Q: A phenylalanine sits in one of the target's loops, near helices rich in aspartate and glutamate. The protein is an ATP cone domain-containing protein from Sarcina, and this may be just one domain of it.

Target sequence: MQVRKRNGFIRNFKTIKIEHSIINSANDVGIFLTESDIKLLVHEILYMITKVHKDSLSRVISTYELKGMVYCALINEGFSEVAESYMDIAFRKYS

Starting nanobody, numbered sequentially rather than by an antibody scheme: DVQLVESGGGLVQPGGSLRLSCAASESIESINALAWYRQGPGEQRELVAVIRSGRPNVYADSVKGRFTISRDNAKNMVYLLMSNLRPEDTAVYYCNRRGYNPWGQGTQVTVSS

Computed backbone of the complex, before any changes:
Amino acid sequence: MQVRKRNGFIRNFKTIKIEHSIINSANDVGIFLTESDIKLLVHEILYMITKVHKDSLSRVISTYELKGMVYCALINEGFSEVAESYMDIAFRKYS
Amino acid sequence: DVQLVESGGGLVQPGGSLRLSCAASESIESINALAWYRQGPGEQRELVAVIRSGRPNVYADSVKGRFTISRDNAKNMVYLLMSNLRPEDTAVYYCNRRGYNPWGQGTQVTVSS
């Protein structure tokens, strides 16, 4: 599986980069994530990717689509404050 | 903000059973995921069980087959039924919205002869 970057370049998909982004977003809002929490989130994200693409391993996914799936996984697992931090929508503005 | 208050802990012998309760201050019907965590002496908090909307419950490997998480939205309650308890289950148990502050005070479970 590959990711299309904003500049048009295509790179291999790496779950570790998603994990780091989620951890950083959780730290920004003071939320504690266990190792099991992170594994479940990654599994949910991979599940969403396969559901959308019918198991195609050669598909290219945009960074925007990937960010949306990460956001939805966070919301679905009950991490809405982390989800908002990840998308930098409301929480990082004024309260 | 929903406040969650844990109760039902106590001293129990190995092989015994205990049901923990978590009372919510507001409706939990719209909350997509609720979880039990535990923290033993000198350890980090670890995930025990998760109840999620529209998906199967998830359990830590160490408690699979022994613990059951459930929720009663009408009563705003979350439960953890623990059976066949072992000394390594000794911990403070917390009910939480997957890591949100603030955490409750928890309820102590001690498994000892």
């Amino acid at each position: 599986m590959q990711v299309r970057k904003r500049n048009g370049f295509i790179r291999n998909f790496k779950t570790i980069k998603i994990e780091h982004s989620i951890i950083n977003s959780a730290n920004d809002v003071g939320i504690f994530l266990t190792e099991s929490d992170i594994k479940l989130l990654v599994h949910e994200i991979l599940y969403m990717i396969t559901k959308v693409h019918k198991d195609s391993l050669s598909r290219v996914i945009s960074t925007y689509e990937l960010k949306g799936m990460v956001y939805c996984a966070l919301i679905n697992e009950g991490f809405s404050e982390v989800a908002e931090s990840y998308m930098d929508i409301a929480f990082r503005k004024y309260s | 903000d929903v406040q969650l208050v844990e109760s039902g802990g106590g001293l129990v012998q190995p092989g015994g059973s205990l049901r923990l309760s978590c009372a919510a201050s507001e409706s939990i019907e719209s909350i997509n995921a609720l979880a039990w965590y535990r923290q033993g002496p000198g350890e980090q908090r670890e995930l025990v069980a998760v109840i999620r909307s529209g998906r199967p419950n998830v359990y830590a490997d160490s408690v699979k087959g022994r613990f059951t998480i459930s929720r009663d939205n009408a009563k705003n309650m979350v439960y953890l039924l623990m059976s066949n308890l072992r000394p390594e289950d000794t911990a403070v148990y917390y009910c939480n919205r997957r890591g949100y502050n603030p955490w409750g005070q928890g309820t102590q479970v001690t498994v000892s002869s």

What is known about the pair?

A: Every structure and every effect on binding here comes from a computer model's assessment of the interface, with nothing measured. The starting nanobody is the initial running best, and the model cannot place it reliably on the target.

Q: What does R98K do in the nanobody's CDR3?

A: It is predicted to be damaging. Lysine keeps the positive charge but gives up arginine's broad guanidinium group. Neither version has a dependable placement, so contacts cannot explain the result.

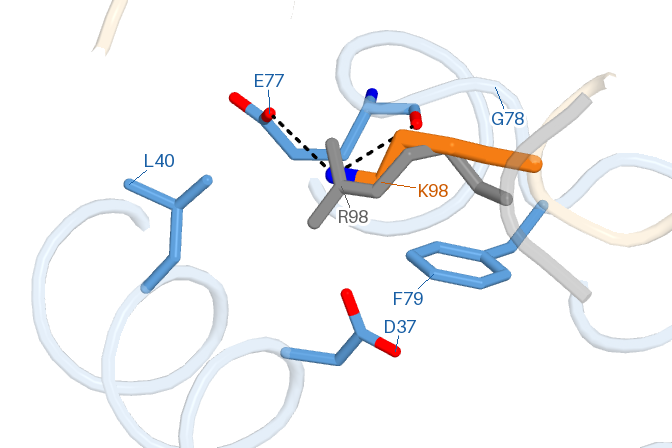
R98K near target D37, E77 and F79, with the old side chain gray, the new one orange and target residues blue. The close-ups each come from a single predicted structure, whose polar contacts are dashed; the text follows the consensus of the predictions, so the two can differ.

Q: And A33K, in CDR1?

A: This mutant is also predicted to be damaging. A long, charged side chain replaces a methyl group, and the binding mode stays uncertain.

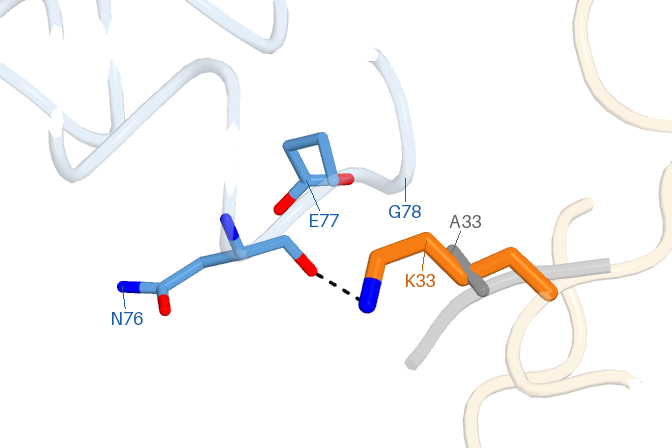
A33K with target N76, E77 and G78.

Q: How does R98I fare?

A: The prediction is that it is damaging. Isoleucine is branched and uncharged, and the nanobody still has no settled position from which to read a cause.

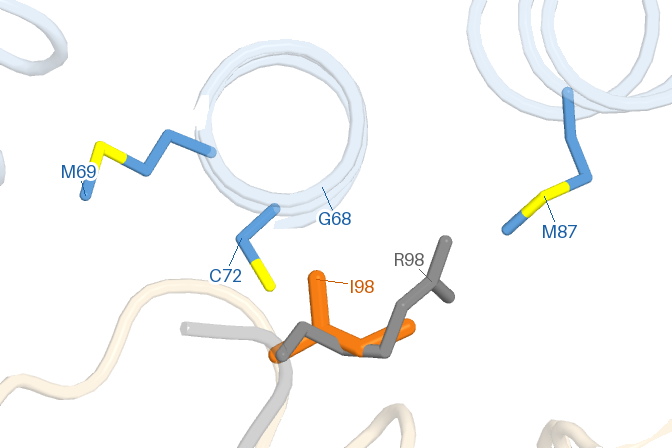
R98I near target M69, C72 and M87, with the old binder overlaid on the new pose.

Q: What about G99Y, next door in CDR3?

A: That edit is predicted to be damaging. A tyrosine could crowd or stiffen the loop, but with the docking unresolved this is only a guess.

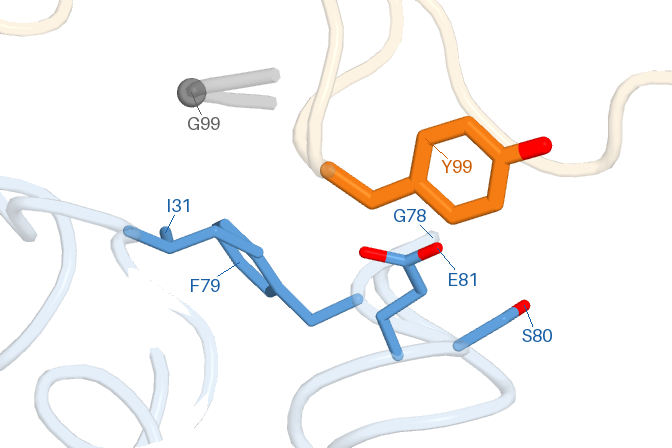
G99Y near target I31, F79 and E81, with the old binder overlaid on the new pose.

Q: What comes of N32D, in CDR1?

A: It is predicted to be tolerated, with no real change. The side chain keeps its size and gains a negative charge, while the placement remains doubtful. The edit is not kept.

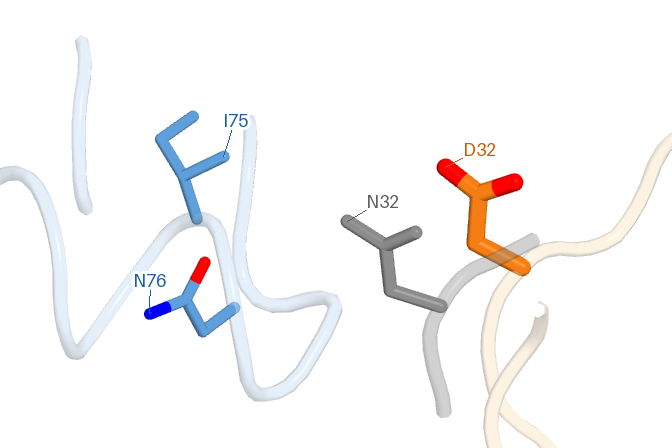
N32D with target I75 and N76.

Q: And R52Q, in CDR2?

A: Glutamine here is predicted to be damaging. It is polar but neutral, and there are no trustworthy contacts to compare.

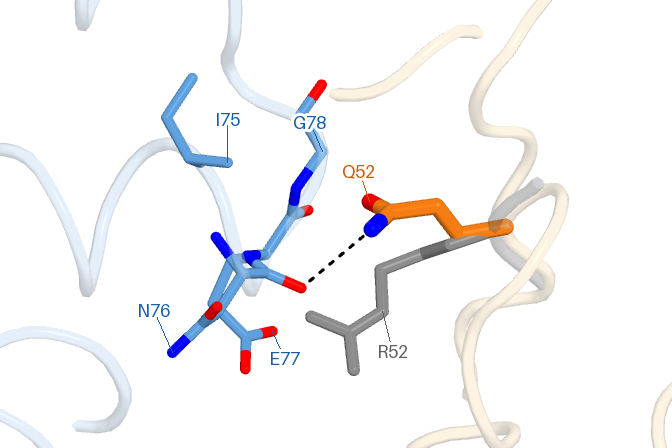
R52Q near target N76 and E77, with the old binder overlaid on the new pose.

Q: What does R98M do?

A: Like the earlier replacements at this position, it is predicted to be damaging. Methionine offers a long, flexible chain without the charge, and the complex stays ill defined.

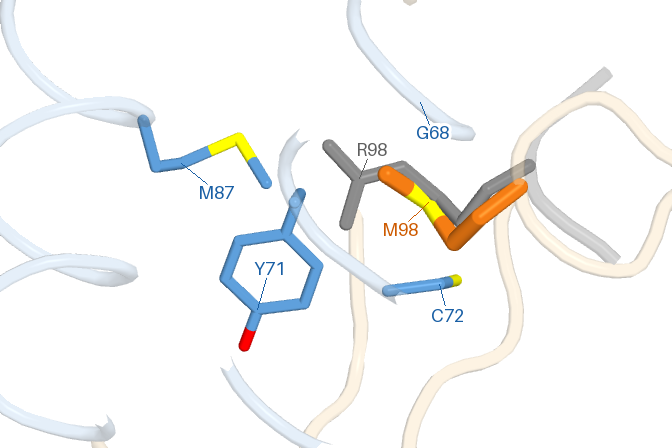
R98M near target Y71, C72 and M87, with the old binder overlaid on the new pose.

Q: How about R52T?

A: Threonine is predicted to be tolerated, about level with the running best, which is still the starting design. Since it also removes the charge, charge loss alone seems not to explain the glutamine result. The placement is too uncertain to say more.

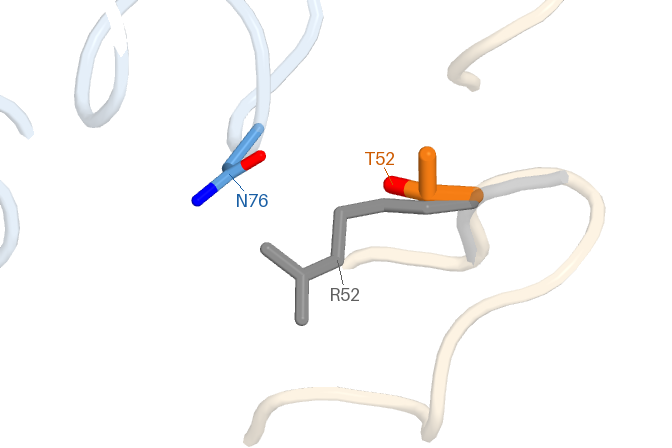
R52T near target N76, with the old binder overlaid on the new pose.

Q: What happens with Y100R, in CDR3?

A: It is predicted to be highly advantageous, and this mutant becomes the running best. The model now places the nanobody with confidence. R100 forms a salt bridge with target E81, hydrogen-bonds to S80, and rests against I31 and E81.

A positive side chain suits this acidic spot, and its hydrocarbon stem can lie along the isoleucine. Removing the bulky tyrosine may matter too, and this comparison cannot separate the two effects.

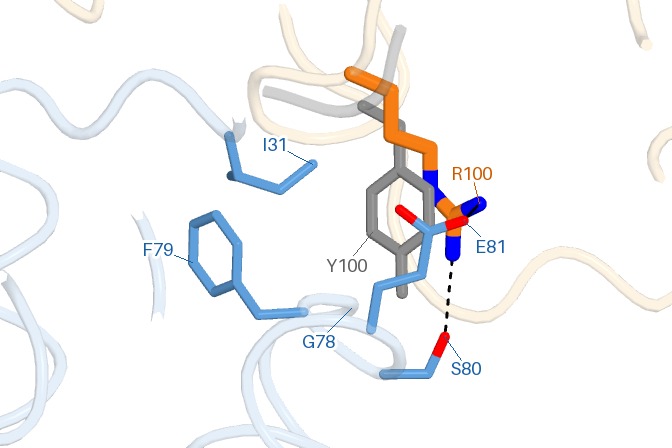
Y100R with target I31, S80 and E81.

Q: With R100 in place, what does R98I do?

A: Here it is predicted to be severely damaging. In the running best, R98 forms salt bridges with target D37 and E77, hydrogen-bonds to the E77 backbone, and lies against G78 and F79. With isoleucine, the model no longer finds a reliable binding mode. The likely reason is that R98 anchors the interface between those carboxylates, which a short hydrocarbon side chain cannot do.

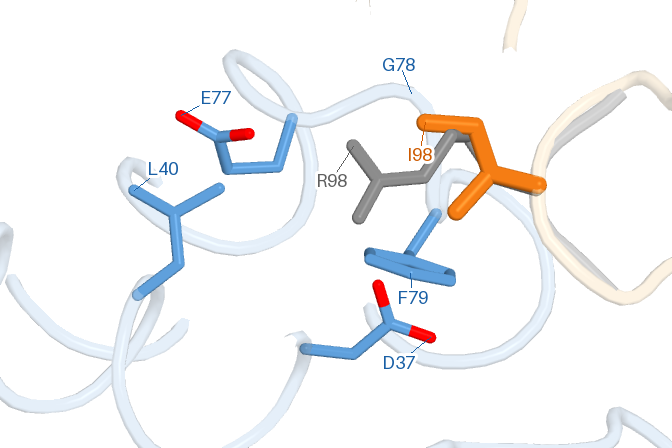
R98I near target D37, E77 and F79, with the mutant overlaid on the earlier design's pose.

Q: What about R52H, in CDR2?

A: A large gain: histidine is predicted to be strongly advantageous, and it joins R100 in the running best. R52 makes salt bridges with target E44 and E77. H52 gives these up, staying against E77 and hydrogen-bonding to it.

Elsewhere, the nanobody's framework Y37 gains contact and a hydrogen bond with target D37, and its L47 trades a packing contact with target S36 for a backbone hydrogen bond. Binder R55 loses its salt bridge to E77, and binder N101 its hydrogen bond to the target G30 backbone. The compact ring may let the framework sit better, which would outweigh the lost charge pairs.

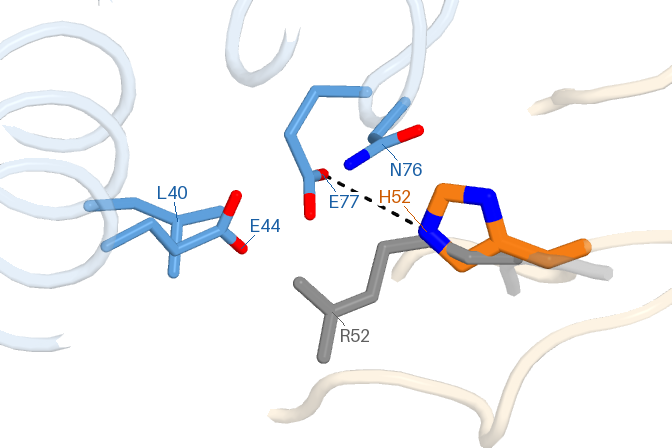
R52H with target L40, E44 and E77.

Q: And V58Y, also in CDR2?

A: This edit is predicted to be advantageous, a plain improvement that is carried into the running best. Both valine and tyrosine lean on target L40, and the broader ring plausibly covers that leucine better. Binder R55 also regains its salt bridge with E77, while H52 loses its hydrogen bond there, so the benefit may not be purely local.

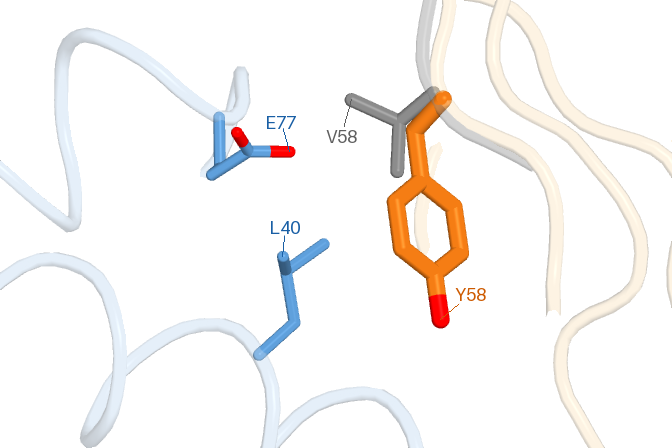
V58Y with target L40 and E77.

Q: How does R100G turn out?

A: Glycine is predicted to be damaging. In the running best, R100 touches target I31, hydrogen-bonds to S80 and the G78 backbone, and pairs with E81. G100 only grazes E81. Target F32 also loses its backbone hydrogen bond with binder G99 and its contact with binder W103.

New contacts appear, from binder N32 to the target I75 backbone and from binder A33 and H52 to E77, but they apparently do not compensate. Glycine may also leave CDR3 too flexible.

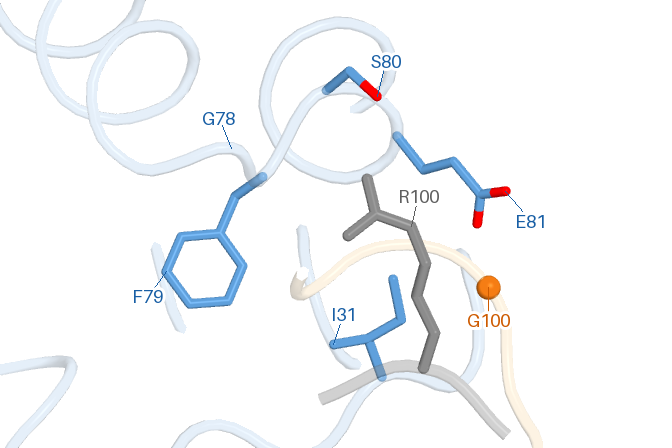
R100G with target I31, S80 and E81.

Q: What does R55N do, in CDR2?

A: It is predicted to be tolerated, making little difference, and is not adopted. R55 forms salt bridges with target E44 and E77 and sits against N76, whereas N55 merely brushes N76. Binder H52 recovers its hydrogen bond to E77, which may offset the loss. These salt bridges look dispensable.

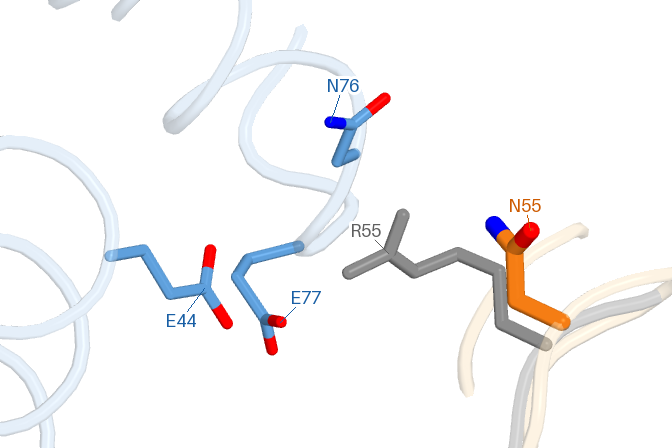
R55N with target E44, N76 and E77.

Q: And N101K, in CDR3?

A: No real change follows, as lysine is predicted to be tolerated. Either side chain makes only glancing contact with target G30, so the added charge has no evident partner. The running best keeps N101.

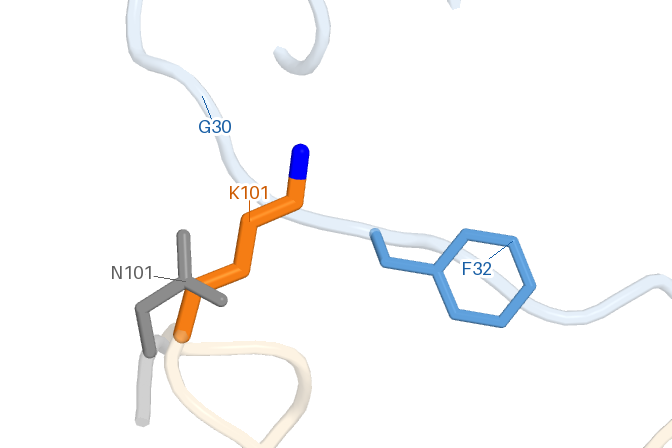
N101K with target G30 and F32.

Q: What does R98K do in the present running best?

A: The edit is predicted to be damaging. K98 keeps the salt bridges with target D37 and E77, the hydrogen bond to the E77 backbone and the contact with F79. The differences lie in the framework: binder Y37 loses its hydrogen bond and packing with target D37, and binder L47 reverts from a backbone hydrogen bond with S36 to simple contact. Arginine's flat, wide tip may hold the neighbouring groups in an arrangement that lysine cannot reproduce.

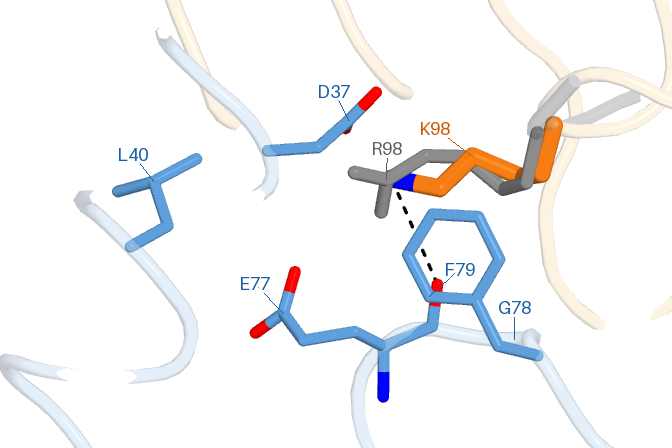
R98K with target D37, E77 and F79.

Q: What about R100P?

A: Proline is predicted to be tolerated, roughly matching the running best without replacing it. P100 rests on target E81 but loses arginine's salt bridge, hydrogen bonds and I31 contact. The changes elsewhere are those seen with glycine, including the losses at target F32 and the gains at I75 and E77.

The contacts therefore hardly explain why proline fares better than glycine. Its ring may steady the loop while keeping some packing. In this background a positive charge at position 100 appears optional, which suggests that part of the Y100R gain comes from removing tyrosine.

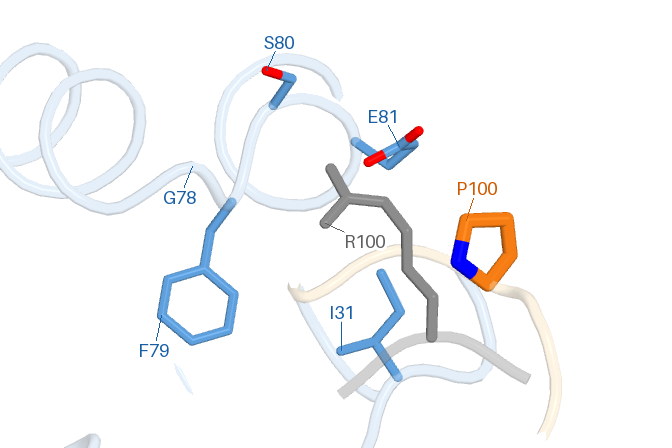
R100P with target I31, S80 and E81.

Q: Which design is best overall?

A: It is R52H/V58Y/Y100R, with a confidently modelled interface and predicted binding far better than that of the start.

Its sequence: DVQLVESGGGLVQPGGSLRLSCAASESIESINALAWYRQGPGEQRELVAVIHSGRPNYYADSVKGRFTISRDNAKNMVYLLMSNLRPEDTAVYYCNRRGRNPWGQGTQVTVSS

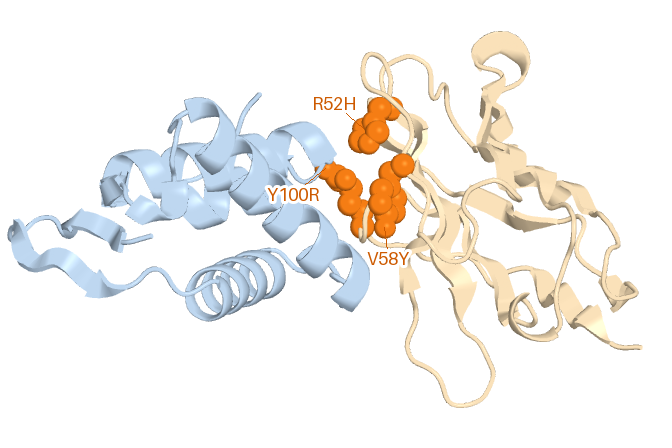
The whole final complex, with the target pale blue, the binder pale orange and the side chains that differ from the start as orange spheres.

Q: What does this target want from a binder?

A: The predictions favor, above all, an arginine at binder position 98, spanning target D37 and E77 and lying against F79. Even lysine falls short. At position 100 they favor arginine reaching S80 and E81, with proline a comparable alternative. In CDR2 they favor a compact histidine at 52 against E77 and an aromatic ring at 58 over L40.

The modelled interface also draws on the framework. Binder Y37 meets target T34 and D37, the L47 backbone bonds to S36, and R45 and W103 lie against target F32, whose backbone pairs with binder G99.

The predictions argue against replacing R98, and against glycine or the original tyrosine at 100. Tyrosine at 99, lysine at 33 and glutamine at 52 also fare poorly, though only the poorly placed starting design tests them. Although the site is acidic, positive charge is not favored everywhere: it adds nothing evident at 101, is dispensable at 55, and does worse than histidine at 52.